Nanobody mutations against a TfoX C-terminal domain-containing protein

The nanobody covers a mostly helical surface of its target, a TfoX C-terminal domain-containing protein, along with a loop near the end of the chain. This surface mixes nonpolar side chains with polar and charged ones.

Target sequence: MGELSKLPNIGKIVEEQLNQVGIYTEEQLARLGSRQAWLKIQSIDSSACINRLMGLEGAIRKIKKTELPEDVKKELKEFYQEHKLPFY

Starting nanobody: QVQLVESGGALVQPGGSLRLSCAASGFISDFEFDRWYRQAPGKEREWVAGIIDDFNLAKYEDSVKGRFTISRDDARNTVYLQMNSLKPEDTAVYYCAKLSALNPYRFKTYWGQGTQVTVSS

Every structure and outcome here reflects how a prediction model sees the interface, and none was measured in a lab. Residues are numbered sequentially along each chain, not by an antibody scheme. Each round mutates the binder and is compared with the baseline, the best design up to that point.

What happens with Leu99Asp, at a CDR3 leucine that rests against target Leu39 and His83?

Result: Predicted binding is weaker, and Leu99 stays. The model cannot place this variant reliably, so its contacts are unknown. A likely reason is the cost of stripping water from a charged group beside a nonpolar target residue.

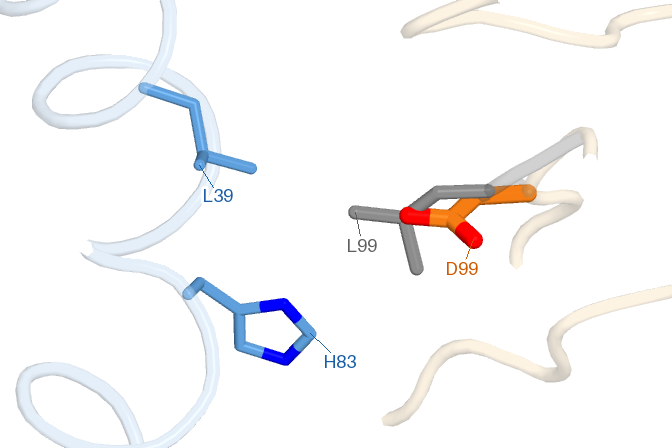
Leu99Asp laid onto the earlier design's pose, with the old side chain gray, the new one orange, and target Leu39 and His83 blue. In every panel, a dashed line is a polar contact in that particular model; the text goes by what most predictions agree on, which may be fewer bonds.

How does Leu99Ile fare in the same spot, beside target Leu39 and His83?

Result: Computed binding goes up, and Ile99 joins the baseline. It touches only target His83. In CDR1, binder Glu32 gains a salt bridge to target Lys40 and binder Phe33 reaches target Gln36 and Lys40, while binder Phe31 leaves target Gln36 and Leu39. Isoleucine is also nonpolar but branches nearer the backbone, which may let the binder settle differently.

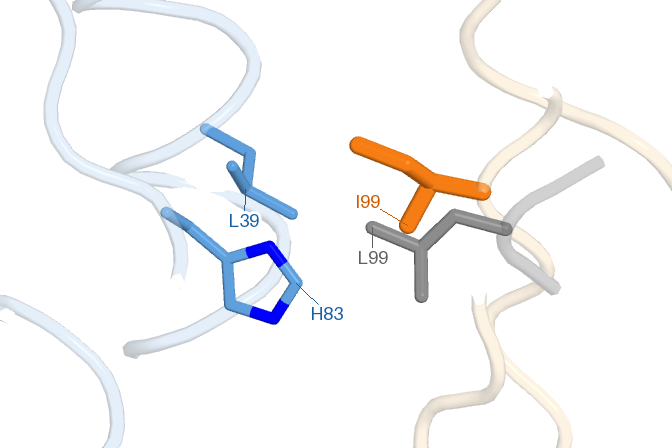
Leu99Ile, with target Leu39 and His83.

What does Phe33Tyr do, adding a hydroxyl to a CDR1 ring that contacts target Gln36, Leu39 and Lys40?

Result: The mutation is predicted to be helpful and is kept. Tyr33 retains only target Leu39, but binder Phe31 regains target Gln36 and Leu39, and binder Lys59 meets target Ser46. The salt bridge from binder Glu32 disappears. The benefit may come from the way the two CDR1 rings share the surface.

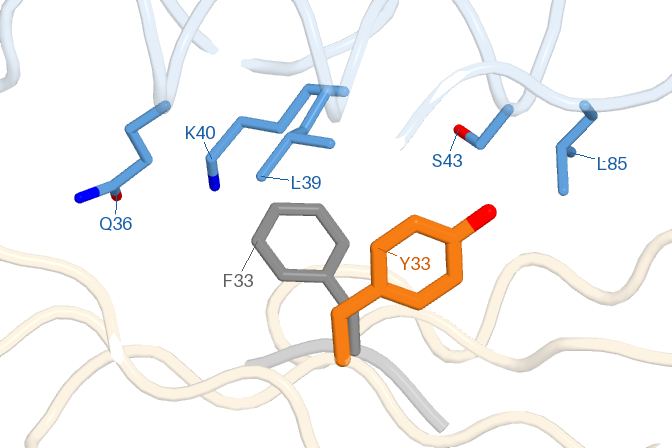
Phe33Tyr, near target Gln36, Leu39 and Lys40.

What about Asp53Ser/Phe55Ile in CDR2, where Asp53 has no lasting target contact and Phe55 lies against target Val21 and Gly22?

Result: Predicted binding is stronger, and both mutations carry forward. Ser53 also lacks a regular partner, while Ile55 keeps target Val21 but not Gly22. A compact nonpolar side chain may suit this spot, or removing a charge may matter; the round cannot separate the two.

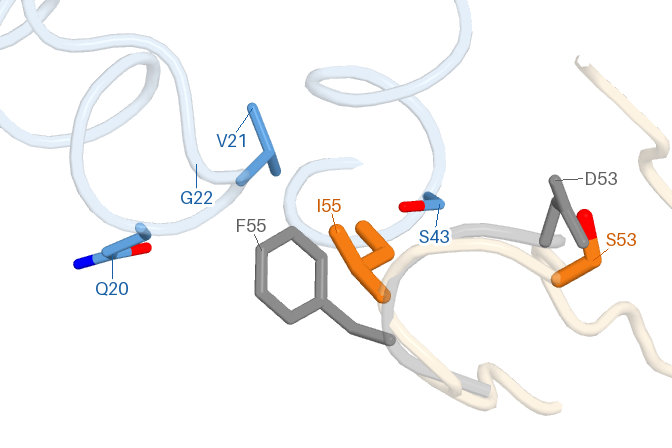
Asp53Ser/Phe55Ile, with target Gln20, Val21, Gly22 and Ser43.

Binder Arg35, in CDR1, hydrogen-bonds to the backbone of target His83 and leans on target Leu85. What follows from Arg35Leu?

Result: Computed binding drops sharply, so the baseline keeps arginine. No dependable bound arrangement emerges. Leucine is nonpolar, but its side chain is shorter and cannot donate a hydrogen bond, which probably contributes to the loss.

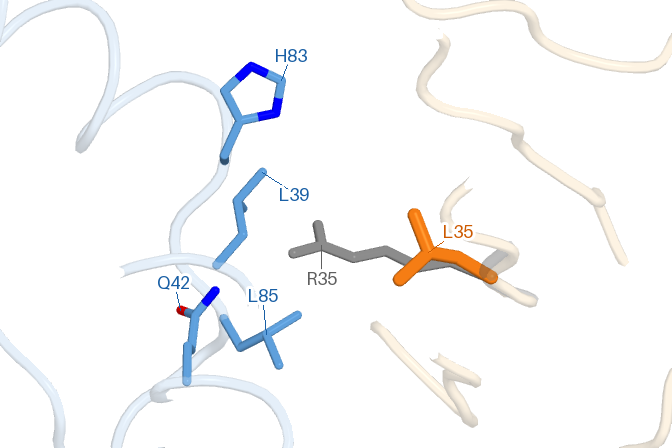
Arg35Leu laid onto the earlier design's pose, near target Leu39, Gln42, His83 and Leu85.

How does the model respond to Tyr105Arg, at a CDR3 tyrosine that only grazes the target's own Arg35?

Result: Predicted binding is essentially unchanged, and the mutation is not adopted. Arg105 lies against target Arg35, but brings its positive charge close to that residue and to target Arg61. Added contact and repulsion may roughly cancel.

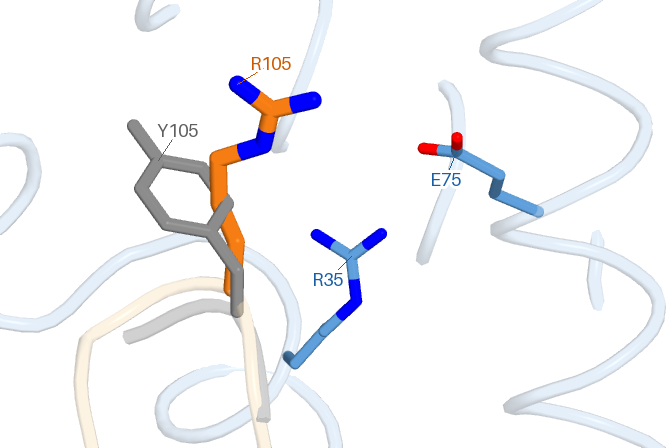
Tyr105Arg, with target Arg35 and Glu75.

What is the effect of Leu57Ile, where the CDR2 leucine sits against target Ile44?

Result: Predicted binding is improved, and Ile57 enters the baseline. Its partner is still target Ile44, so the contacts alone do not explain the gain. Different branching may give a closer fit between the two nonpolar side chains.

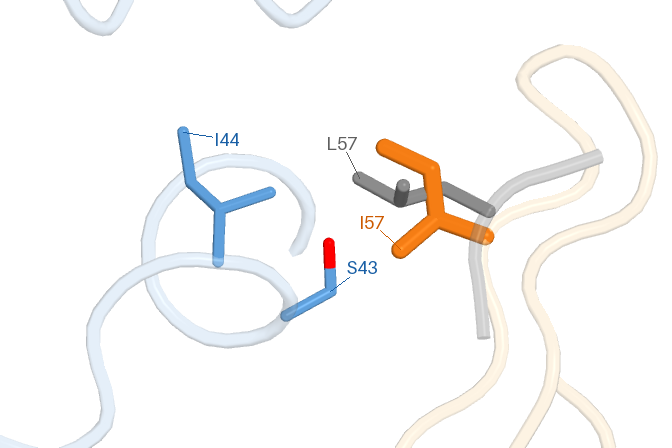
Leu57Ile, beside target Ser43 and Ile44.

What if Arg35Tyr puts an aromatic ring where the binder's arginine meets the target's His83 backbone and Leu85?

Result: By the model, this variant is much less likely to bind, and it is set aside. Its position on the target is uncertain. Tyrosine can donate a hydrogen bond, but its rigid ring presumably cannot follow the path of the flexible arginine.

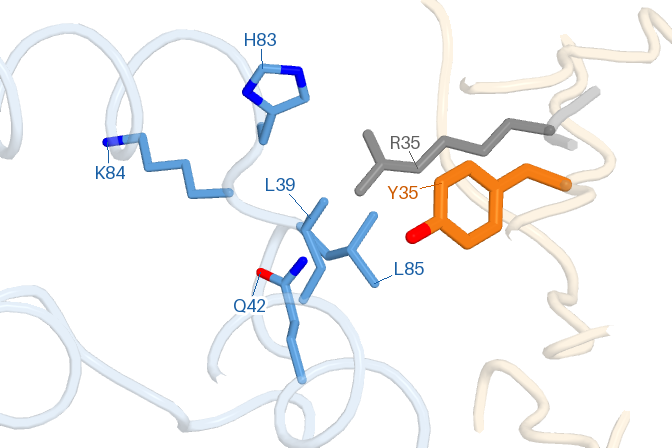
Arg35Tyr, with target Gln42, His83, Lys84 and Leu85.

In CDR3, Ile99 contacts target His83 and Ala101 just brushes target Gln36. How does Ile99Met/Ala101Ser compare?

Result: Predicted binding is far weaker, and neither mutation is kept. Met99 touches target Leu39 and His83, while Ser101 still only brushes Gln36. Binder Arg35 loses both its hydrogen bond and its contact with target Leu85, which binder Lys59 now touches, and binder Ile52 leaves target Ser43. The longer methionine may displace the arginine, although the serine's share is unknown.

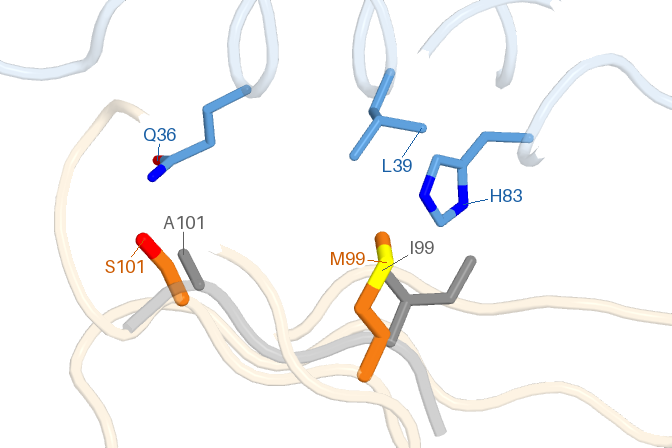
Ile99Met/Ala101Ser, near target Gln36, Leu39 and His83.

What comes of Arg35Lys, which exchanges one positive binder side chain for another at the contact with the target's His83 backbone and Leu85?

Result: Computed binding goes down, and arginine remains. Lys35 makes only glancing contact with those two residues and lacks the hydrogen bond, while binder Lys59 picks up target Leu85. Charge alone seems insufficient without arginine's reach and its broad hydrogen-bonding tip.

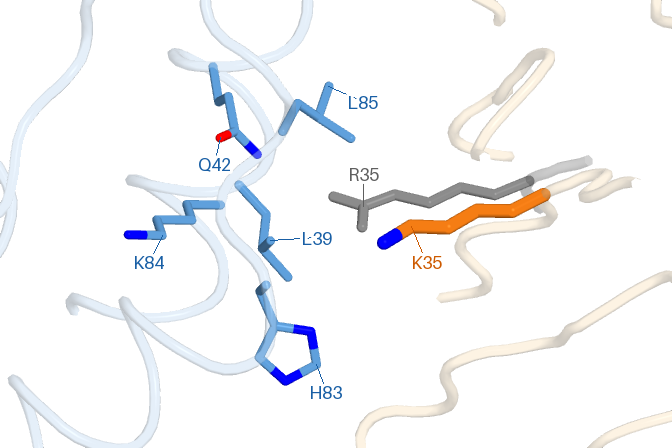
Arg35Lys, beside target His83, Lys84 and Leu85.

What does Lys59His change, at a CDR2 lysine lying along target Ser43 and Ser46?

Result: The model rates the variant as more likely to bind, making it the baseline. His59 touches only target Ser43, and binder Ile52 loses its contact with that serine. These losses do not account for the gain. Possibly a compact, mostly neutral ring suits the site better than a flexible, charged chain.

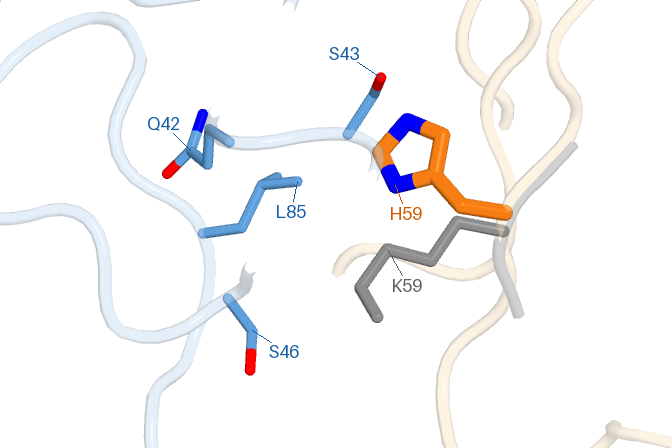
Lys59His, with target Gln42, Ser43, Ser46 and Leu85.

Binder Ile52, in CDR2, rests on target Lys40. How does Ile52Asp, with its negative charge, turn out?

Result: It is predicted to be very harmful, so Ile52 stays. Asp52 forms a salt bridge with target Lys40, and binder Ala101 gains contact with target Gln36, but binder Phe31 and Ile55 both lose touch with Lys40. The new charge pair probably cannot repay the loss of nonpolar packing around the lysine's hydrocarbon stem.

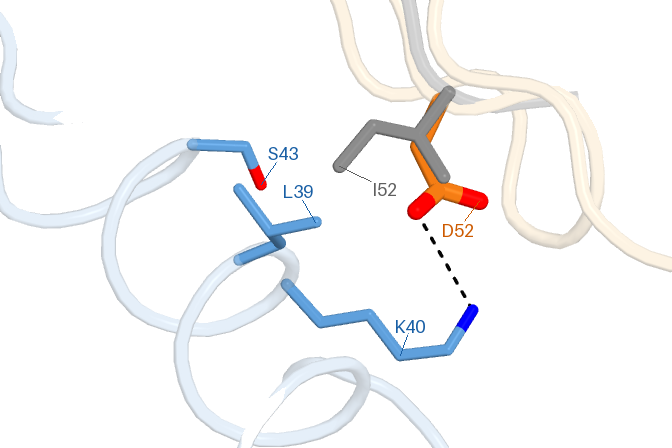
Ile52Asp, near target Leu39, Lys40 and Ser43.

What happens with Ile55Thr/His59Lys, given that Ile55 now contacts target Val21 and Lys40, and His59 contacts target Ser43?

Result: Predicted binding is greatly reduced, and the baseline stands. Thr55 keeps target Val21 but loses Lys40. Lys59 touches target Ser43 and Ser46, and binder Ile52 regains Ser43. Undoing the favorable histidine likely explains part of the drop, and the smaller, more polar threonine may add to it, but it is not tested alone.

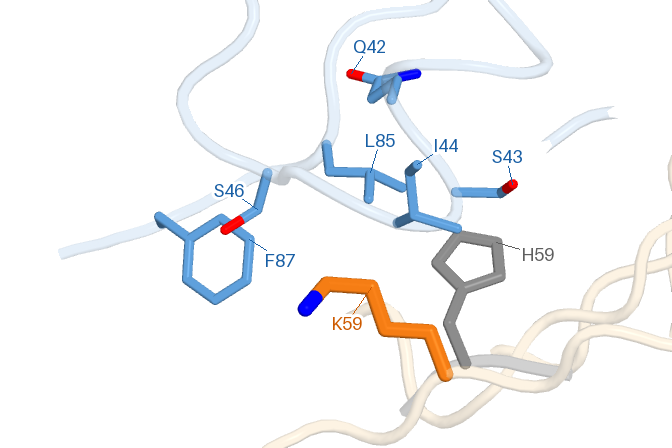
His59Lys, with target Gln42, Ser43, Ser46 and Leu85.

How does Arg35Met do, placing a flexible, uncharged chain where the binder's arginine engages the target's His83 backbone and Leu85?

Result: Computed binding falls steeply, and the mutation is dropped. Met35 makes no persistent contact with the target. Flexibility apparently cannot substitute for a polar tip that reaches the backbone.

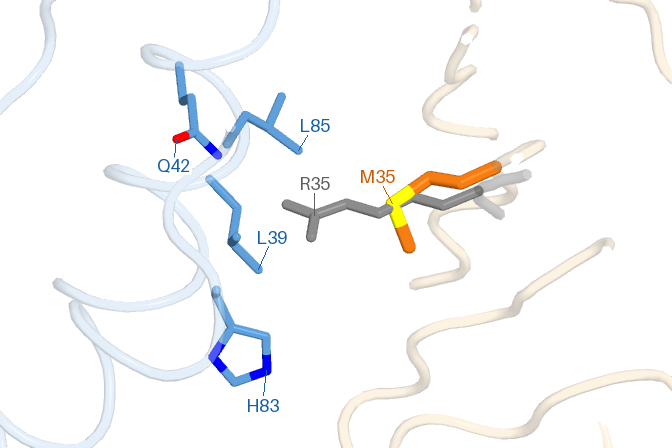
Arg35Met, near target Leu39, Gln42, His83 and Leu85.

And Arg35Val, which puts a small branched residue in place of the same arginine beside target His83 and Leu85?

Result: Predicted binding is reduced, and arginine is retained. Val35 finds no stable partner on the target, probably because it is too short. The contacts do not show why the penalty is milder than with methionine.

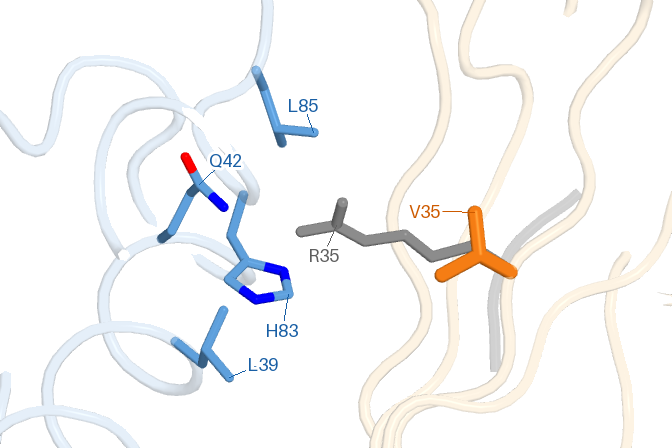
Arg35Val, with target Leu39, Gln42, His83 and Leu85.

What does Pro104Lys do, at a CDR3 proline that skims target Arg31, Leu32, Gly33 and Arg35?

Result: The mutation is predicted to be harmless but brings no clear gain, so Pro104 stays. Lys104 hydrogen-bonds to the backbone of target Ala30 and touches target Gly33, and binder Tyr105 gains a backbone hydrogen bond with target Arg35. Losing proline's rigidity may offset these additions.

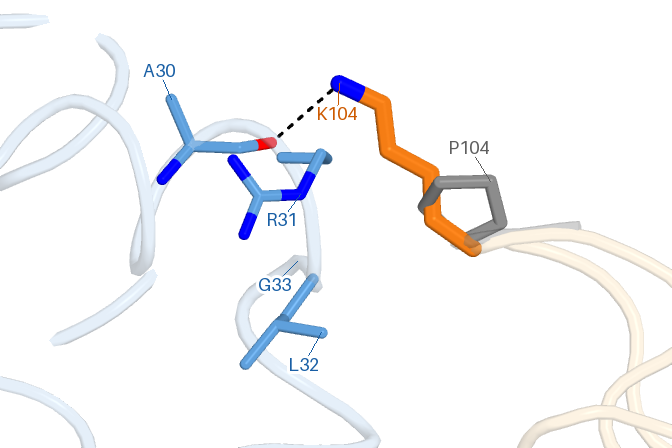
Pro104Lys, beside target Ala30, Arg31, Leu32 and Gly33.

The best design overall carries Phe33Tyr/Asp53Ser/Phe55Ile/Leu57Ile/Lys59His/Leu99Ile. Its predicted binding is much stronger than that of the starting nanobody, and its interface is modelled with confidence.

Final sequence: QVQLVESGGALVQPGGSLRLSCAASGFISDFEYDRWYRQAPGKEREWVAGIISDINIAHYEDSVKGRFTISRDDARNTVYLQMNSLKPEDTAVYYCAKISALNPYRFKTYWGQGTQVTVSS

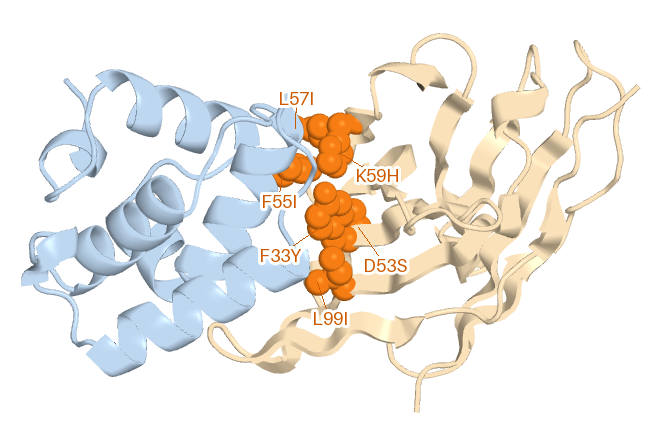
The whole final complex, with the target pale blue, the binder pale orange and the side chains that differ from the start as orange spheres.

What does this target want from a binder? The predictions favor aromatic rings over the target helix that carries Gln36, Leu39 and Lys40. Binder Phe31, Tyr33 and Phe107 all meet target Leu39, and Phe107 extends to target Arg35 and Phe79. Framework Trp47 covers target Leu85 and Pro86, and binder Asp54 forms a salt bridge with target Lys40. Of these binder positions only 33 is varied, so the case for the others rests on modelled contacts.

Around them, the predictions favor isoleucine at binder position 52 against target Lys40, at 57 against Ile44 and at 99 against His83, with histidine at 59 beside target Ser43. Binder Ile55, against target Val21 and Lys40, is favored too, though only paired mutations support it. The most consistent preference is for arginine at binder position 35, where it reaches the backbone of target His83 and lies against Leu85.

The predictions argue against replacing that arginine, even with lysine, and against aspartate at binder position 99 or 52, despite the salt bridge at the latter. They also disfavor the pairs Ile99Met/Ala101Ser and Ile55Thr/His59Lys. Extra contacts from binder positions 104 and 105 make little computed difference, whereas modest changes of shape at existing contacts improve predicted binding.